# Changing a nanobody's interface with a nucleotidyltransferase domain

The target is a nucleotidyltransferase domain-containing protein from Hyphomicrobiales bacteria, and the sequence used may be just one domain of it. The binding site spans helices bearing aromatic side chains, strands rich in acidic ones, and neighboring loops. The binder is a nanobody of 120 residues.

Target sequence: MSASKASTADLYAPPDDVAVNQAIEEYARAVREVYGPRVKGVYLFGSRARGDHTPASDADIAVVLDDGNWRNWTEIKRLTDIAYDLLVETGADVEAWPVRVSEWKDPACHQNPDLVRRMQRDQRPVGSQDG

Starting nanobody: QVQLQESGGGLVQAGGSLRLSCAASGRTEDIKMTAWFRQTPGKEREFVAAIKLRDGIPLYADSVKGRLTISRGNAKNTVSLQMNVLKPDDTAVYYCAARSRDEGPGDLYWGQGTQVTVSS

Here is the predicted structure of the unmutated complex.
Amino acid sequence: MSASKASTADLYAPPDDVAVNQAIEEYARAVREVYGPRVKGVYLFGSRARGDHTPASDADIAVVLDDGNWRNWTEIKRLTDIAYDLLVETGADVEAWPVRVSEWKDPACHQNPDLVRRMQRDQRPVGSQDG
Amino acid sequence: QVQLQESGGGLVQAGGSLRLSCAASGRTEDIKMTAWFRQTPGKEREFVAAIKLRDGIPLYADSVKGRLTISRGNAKNTVSLQMNVLKPDDTAVYYCAARSRDEGPGDLYWGQGTQVTVSS
Repeated sequence: MSASKASTADLYAPPDDVAVNQAIEEYARAVREVYGPRVKGVYLFGSRARGDHTPASDADIAVVLDDGNWRNWTEIKRLTDIAYDLLVETGADVEAWPVRVSEWKDPACHQNPDLVRRMQRDQRPVGSQDG
Repeated sequence: QVQLQESGGGLVQAGGSLRLSCAASGRTEDIKMTAWFRQTPGKEREFVAAIKLRDGIPLYADSVKGRLTISRGNAKNTVSLQMNVLKPDDTAVYYCAARSRDEGPGDLYWGQGTQVTVSS
């Protein structure tokens, strides 16, 4: 019994941690379906990985991709499109970041090394890591 | 539901600097990311830089090589692009774009654009 826009827009509560964790696993599966063997890792980081989040916190995801010929904006857009479907279905707000595997292995090579270092410090693997 | 307005474009000599600004209005609380693109005639829009608004983390195209800096602006709901050591090749229309959490996949809000012209 899907409510009209008027009845649901004002009553949203954030999903609980179990629902968010399920959405994160579904996100990783969907990313691997889209990218196939290009995915070298999918990691949760940030407050939810550290456990200091609130119910409204985003789920921050690092998507480590082979070094191949790709552009940051293209992959952010594609990863965001995948995340939107989860947001609509579950309420979980996934925020994804593509990272080249060479830059994951050597953060100094990334344009924002401190970001990659934080990702690695916090990281928890999600979904299958077999690429 | 989101409107974007660029400002700060103009004519500048090579080696000079410009600061572009993008002011957002409407449902600004839902904006997750603001980006700058540029376009020269006959080419597709080229990504320049983006910033995640929650934490201010920037992302840059490789082609800008540390000459451009995106940041949250001083005024509420603004994003700035500081452009240094400008070259004639930086001549383009610069567009602000925004990604909102409540819009569908692939949808961006776009500004009208501001012309940047770098003369030799």

None of these nanobodies has been made or assayed, so every structure and effect on binding is a prediction. Residues are numbered sequentially along each chain, without an antibody numbering scheme. Each candidate is built from the parent, meaning the best design so far, and compared with it.

## The acidic patch and its edge

The first candidate changes Lys52 to Arg in the binder's CDR2, where the lysine rests against the target's Glu95 and Trp97. Predicted affinity rises sharply. Arg52 stays against Trp97 and forms a salt bridge with target Asp60, probably because its longer side chain and broad guanidinium group can reach the acid while lying along the ring. This candidate becomes the parent.

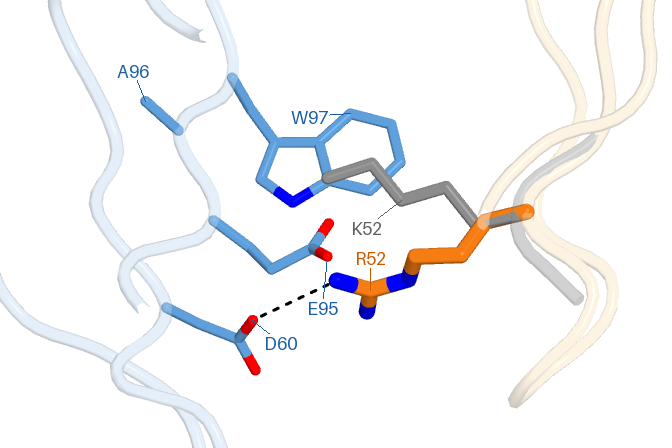
Lys52 to Arg near target Asp60, Glu95 and Trp97, with the old side chain in gray, the new one in orange and target residues in blue. Here and below, any dashes link polar atoms that lie close in one sampled model; the discussion ignores those that don't recur across predictions.

In CDR3, Arg101 forms a salt bridge with target Asp93 and touches Leu87. Changing Arg101 to Tyr is expected to reduce affinity. The ring settles against the target's Thr80, Tyr84 and Leu87, but in this parent the added packing apparently does not repay the lost charge pair. Arg101 stays.

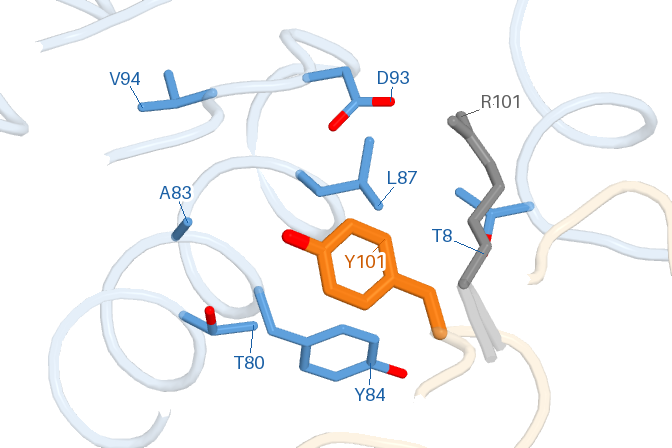
Arg101 to Tyr, with target Thr80, Tyr84, Leu87 and Asp93.

The binder's Arg54, in CDR2, pairs with the target's Asp58 and Asp60. With Arg54 to Lys, predicted affinity holds about level. Lysine reaches the same aspartates, which suggests that either positive group will serve. With no clear gain, the parent is kept.

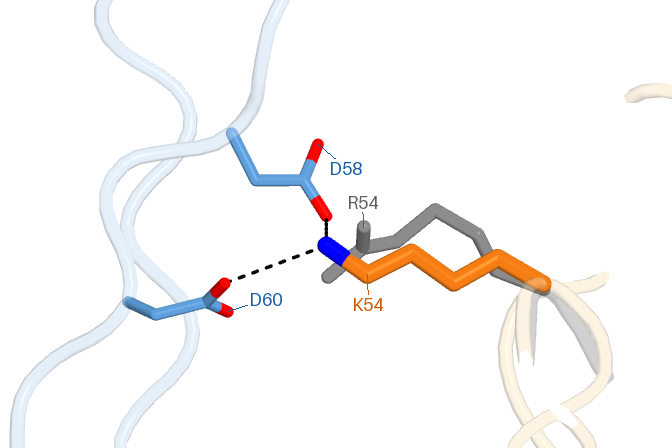
Arg54 to Lys, with target Asp58 and Asp60.

At the same aspartate-facing position, the next candidate changes Arg54 to Ile. This is predicted to be very harmful, and it is dropped. Short and uncharged, isoleucine makes no lasting contact with the target. Read beside the lysine result, this points to the positive charge as what matters here.

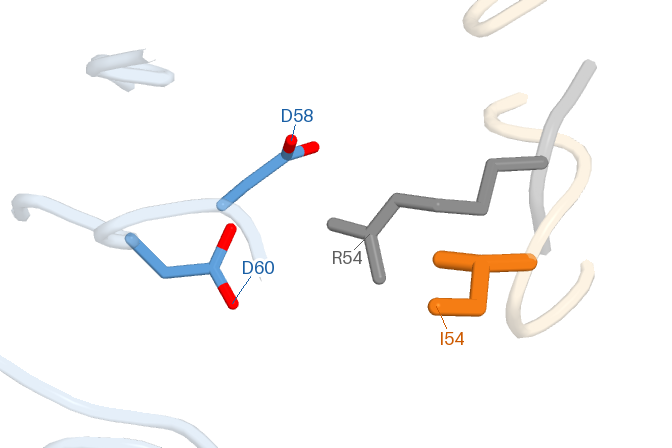
Arg54 to Ile beside target Asp58 and Asp60.

In CDR1, Lys32 forms salt bridges with the target's Asp93 and Glu95. When the change is Lys32 to Ser, predicted affinity falls steeply. Serine only grazes Glu95 and has no charge to offer, the likely cause of the loss. The parent keeps its lysine.

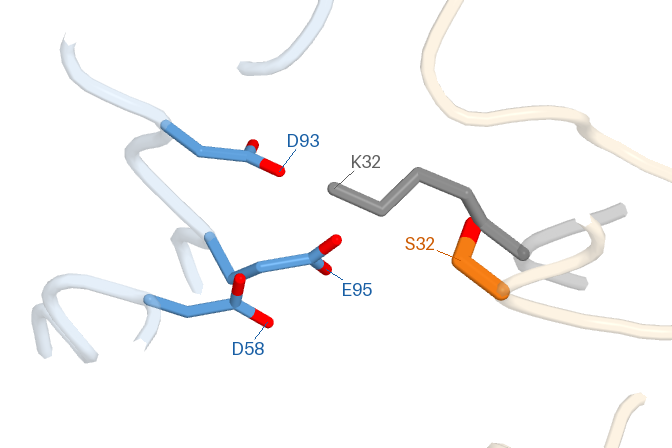
Lys32 to Ser, with target Asp58, Asp93 and Glu95.

## The helical face and the surface around the target's Trp97

One candidate combines three CDR3 changes: Arg99 to Ile, Arg101 to Tyr and Gly106 to Ala. In the parent, Arg99 touches target Thr80, Arg101 meets Leu87 and Asp93, and Gly106 just brushes Asp81. Predicted affinity increases, and all three are carried forward in a new parent.

Ile99 lies against the target's Trp73, Lys77 and Thr80. Tyr101 covers target Thr80, Tyr84 and Leu87 and hydrogen bonds to the Thr80 backbone. Ala106 sits against Thr80 and Asp81, with a hydrogen bond from its own backbone to Asp81. Together they plausibly fit the helix more closely. No single change can take the credit, but Tyr101 lowered predicted affinity on its own, so its surroundings appear to matter.

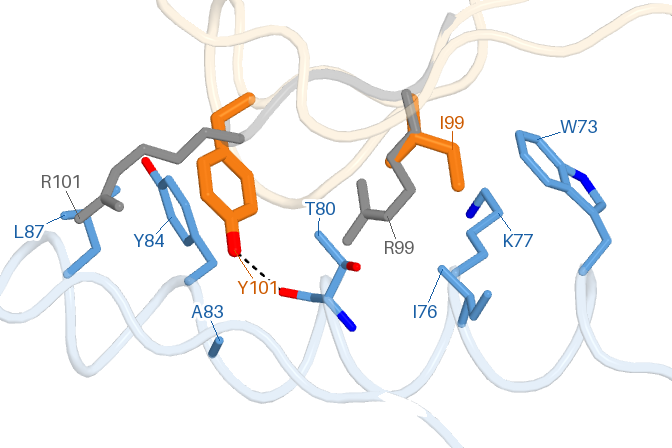
Arg101 to Tyr and Arg99 to Ile, with the old binder laid onto the new pose beside target Trp73, Lys77, Thr80, Tyr84 and Leu87.

Next come Ala35 to Pro, Arg52 to Lys and Ile57 to Thr. Ala35 touches target Trp73, Arg52 pairs with Asp60 and Glu95 while resting on Trp97, and Ile57 contacts Trp97 and Leu115. The set is expected to reduce affinity greatly and is discarded. Each new residue keeps the old one's partners, so the contacts explain little. Undoing the earlier arginine change may contribute, as may a backbone-restricting proline or a more polar residue at 57.

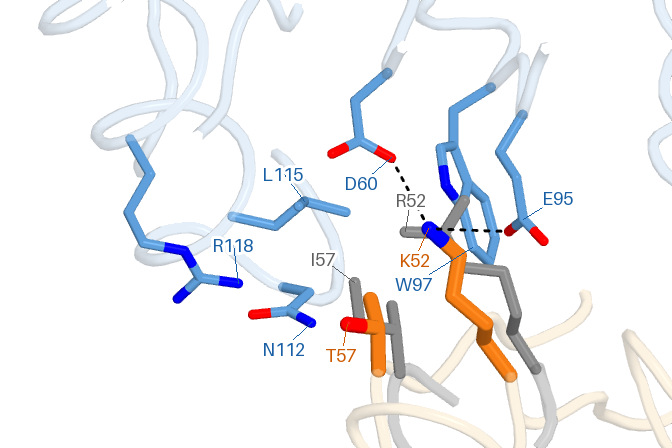
Arg52 to Lys and Ile57 to Thr, with target Asp60, Glu95, Trp97 and Leu115.

Another candidate carries Lys32 to His, Pro58 to Leu and Ala106 to Tyr. Lys32 pairs with the target's Asp93 and Glu95, Pro58 lightly meets its Gln111 and Asn112, and Ala106 nestles against its Thr80 and Asp81. Predicted affinity decreases drastically, and the parent stands. The complex cannot be modelled reliably, so the new contacts are unknown. Histidine's weak charge or tyrosine's bulk could be responsible, but neither is tested separately.

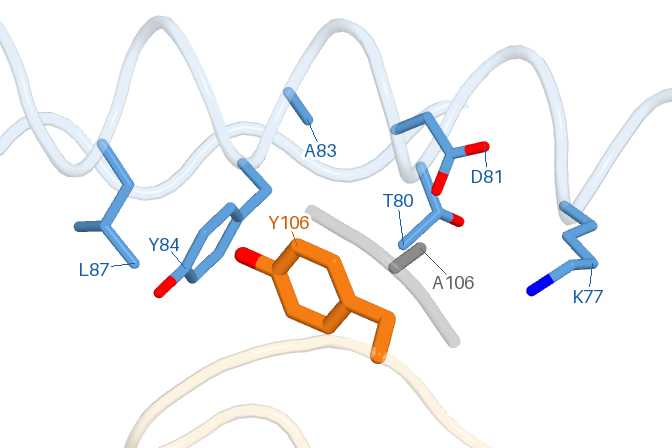
Ala106 to Tyr, with target Lys77, Thr80, Asp81 and Tyr84.

The binder's Leu59, in CDR2, touches target Asn72. Leu59 to Phe is predicted to be harmless but offers no clear benefit, so it is not kept. The ring retains Asn72 and also reaches target Trp97, suggesting there is room for it but little to gain.

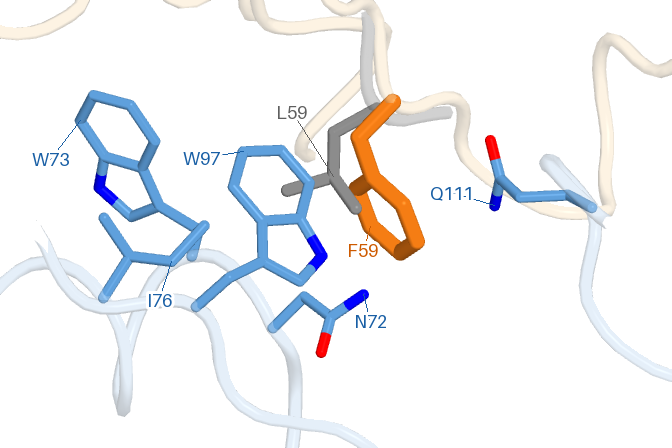
Leu59 to Phe among target Asn72, Trp73, Ile76, Trp97 and Gln111.

Starting again from the leucine beside target Asn72, the change is Leu59 to Tyr. Predicted affinity falls, and leucine remains. Tyrosine hydrogen bonds to Asn72 and also contacts the target's Trp97 and Gln111. Since phenylalanine is tolerated, the hydroxyl is the likely problem, perhaps costing more to strip of water than its hydrogen bond returns.

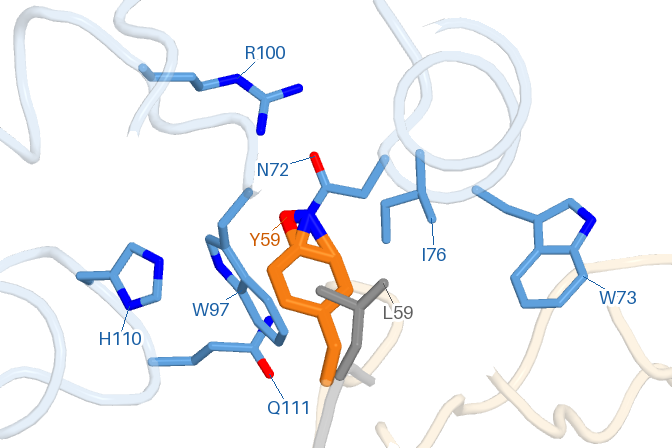
Leu59 to Tyr among target Asn72, Trp97, His110 and Gln111.

Back in CDR3, a candidate joins Gly104 to Leu, Pro105 to Val and Leu108 to Phe. Gly104 skims target Tyr84, Pro105 rests on that ring, and Leu108 touches Trp73. The combination is predicted to be harmful and is set aside. Leu104 now meets Tyr84 and Phe108 reaches target Lys77 as well as Trp73, while Val105 only brushes Asp81. However, the binder's Tyr101 loses its hydrogen bond and Ala106 its packing. The larger side chains may unseat the loop.

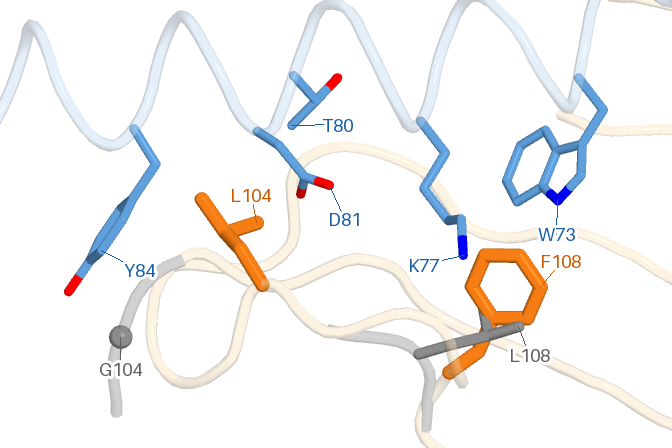
Leu108 to Phe and Gly104 to Leu, with target Trp73, Lys77, Asp81 and Tyr84.

The following candidate has Ala35 to Ile, Ile57 to Leu and Ile99 to Ser. Ala35 and Ile99 both touch target Trp73, Ile99 also meets Lys77 and Thr80, and Ile57 lies on Trp97 and Leu115. Predicted affinity decreases severely, and none is retained. No dependable binding arrangement emerges. Crowding at 35, altered shape at 57 and lost nonpolar surface at 99 are all possible causes.

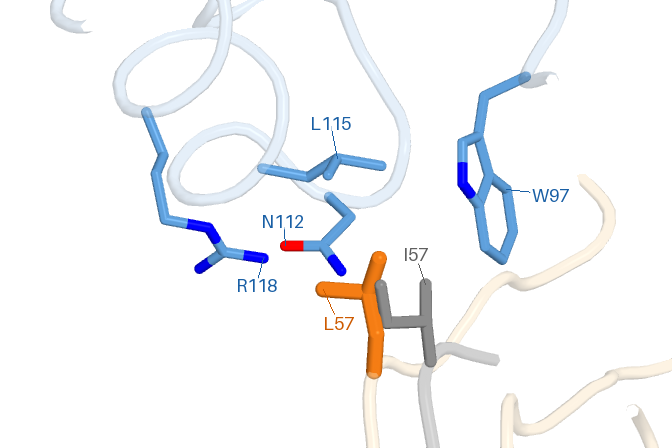
Ile57 to Leu, with target Trp97, Asn112, Leu115 and Arg118.

Pro105 to Arg, made alone, replaces the CDR3 proline that rests on target Tyr84. The change is predicted to be helpful and enters the parent. Arg105 makes only glancing contact with target Asp81 and Tyr84, so its direct contacts do not explain the gain. Elsewhere, the binder's Arg52 gains a salt bridge to target Asp58 and Phe47 meets Gln111, while Arg54 lets go of target Asp60. A small resettling of the binder, or added positive charge near an acidic surface, may be responsible.

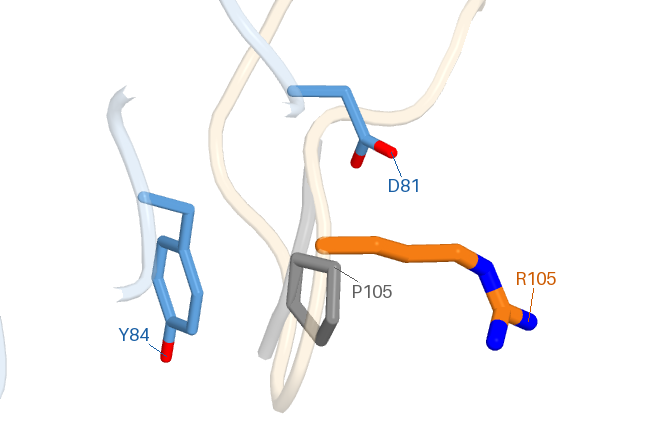
Pro105 to Arg beside target Asp81 and Tyr84.

Ile57 to Thr now appears by itself, at the binder position touching target Trp97 and Leu115. Predicted affinity falls a long way, so isoleucine stays. Threonine touches the same residues, but it is smaller and brings a hydroxyl to a hydrophobic spot, which probably makes those contacts poorer. This change may also account for some of the loss in the earlier combination that contained it.

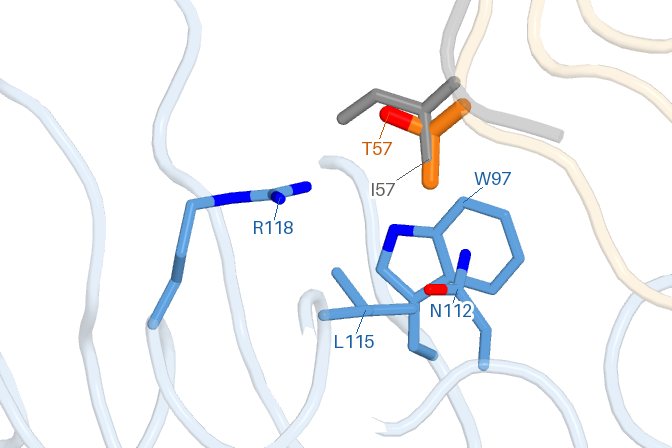
Ile57 to Thr, with target Trp97, Asn112, Leu115 and Arg118.

In CDR1, Met33 lies among the target's Trp73, Ile76 and Trp97. Met33 to Phe leaves predicted affinity essentially unchanged, and the parent is retained. Phenylalanine meets the same partners, so this nonpolar patch seems to accept either a flexible chain or a ring.

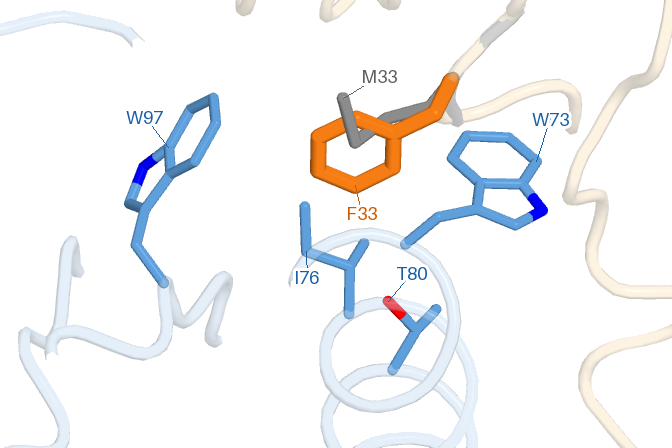
Met33 to Phe among target Trp73, Ile76, Thr80 and Trp97.

## Where the helix meets the acidic patch

A further candidate combines Arg54 to Lys, Ile99 to Glu and Ala106 to Ser. In this parent, Arg54 pairs with target Asp58 and Asp93 and hydrogen bonds to the Ala56 backbone. Ile99 covers target Trp73, Lys77 and Thr80, while Ala106 touches Thr80 and Asp81 and uses its backbone to hydrogen bond with Lys77 and Asp81. The set is expected to reduce affinity substantially and is not adopted.

The binder shifts on the target. Lys54 keeps the salt bridges but not the hydrogen bond. Glu99 pairs with target Lys77, yet leaves Trp73 and sits near the like-charged Asp81, and Ser106 scarcely reaches Lys77. Lys54 was tolerated in an earlier parent, so the CDR3 changes are the likelier causes.

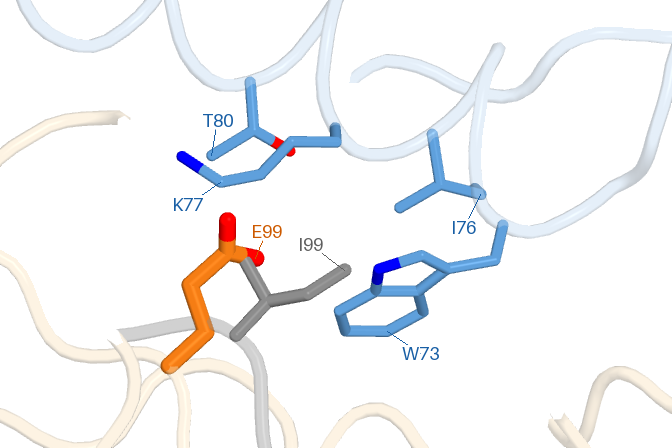
Ile99 to Glu, with target Trp73, Ile76, Lys77 and Thr80.

Lys32 to Arg alters the binder residue that pairs with target Asp93 and Glu95. The change is predicted to be harmless, with too little difference to replace the parent. Arginine preserves those salt bridges and also touches target Thr80. Set against serine, it suggests that a long, positive side chain is what this position needs.

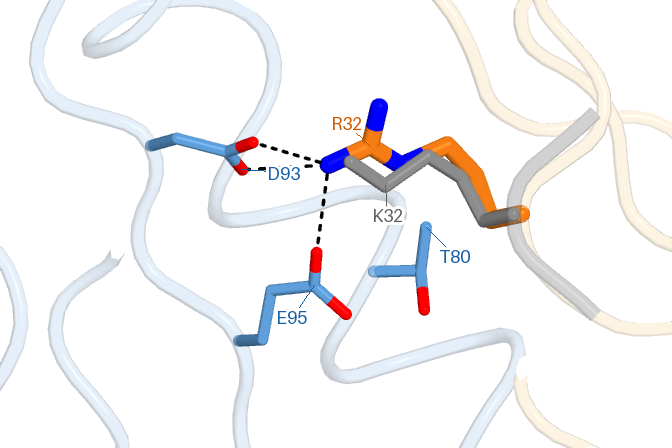
Lys32 to Arg, with target Thr80, Asp93 and Glu95.

Ile99 to His replaces the binder side chain spanning target Trp73, Lys77 and Thr80. Predicted affinity decreases markedly, and the change is dropped. Histidine keeps Lys77 and Thr80 but loses Trp73, a contact that arginine and glutamate also lack here. A branched, nonpolar side chain seems better suited to that tryptophan.

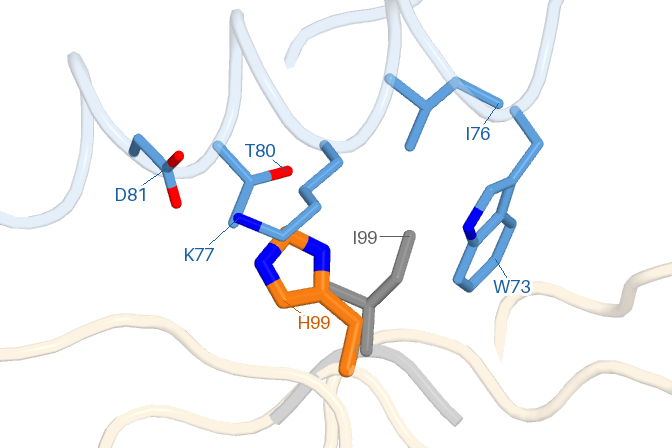
Ile99 to His, with target Trp73, Lys77, Thr80 and Asp81.

## What this target wants from a binder

The best design is the candidate that introduced Pro105 to Arg. It also carries Lys52 to Arg, Arg99 to Ile, Arg101 to Tyr and Gly106 to Ala. Its predicted affinity is far above that of the starting nanobody, and its interface is modelled with confidence.

Final nanobody: QVQLQESGGGLVQAGGSLRLSCAASGRTEDIKMTAWFRQTPGKEREFVAAIRLRDGIPLYADSVKGRLTISRGNAKNTVSLQMNVLKPDDTAVYYCAAISYDEGRADLYWGQGTQVTVSS

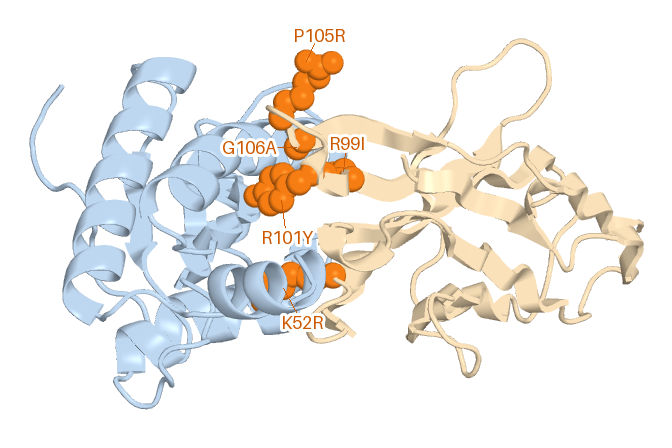
The whole final complex, with the target in pale blue, the binder in pale orange and the side chains that differ from the start as orange spheres.

The predictions favor long, positive side chains at binder positions 32, 52 and 54, facing the target's Asp58, Asp60, Asp93 and Glu95. Lysine or arginine serves at 32 and 54, while 52 prefers arginine.

Around the target's Trp73 and Trp97, they favor nonpolar side chains: isoleucine at binder positions 57 and 99, methionine or phenylalanine at 33, and leucine or phenylalanine at 59. Along the target helix, the binder's Tyr101 and small Ala106 are supported as a set with Ile99. Arginine is preferred to proline at 105, for uncertain reasons.

The predictions argue against removing the charge at 32 or 54, placing polar side chains at 57 or 99, using tyrosine at 59, and enlarging several CDR3 residues at once. In these models, an added contact counts for little unless its chemistry suits the target surface and the neighboring interactions survive.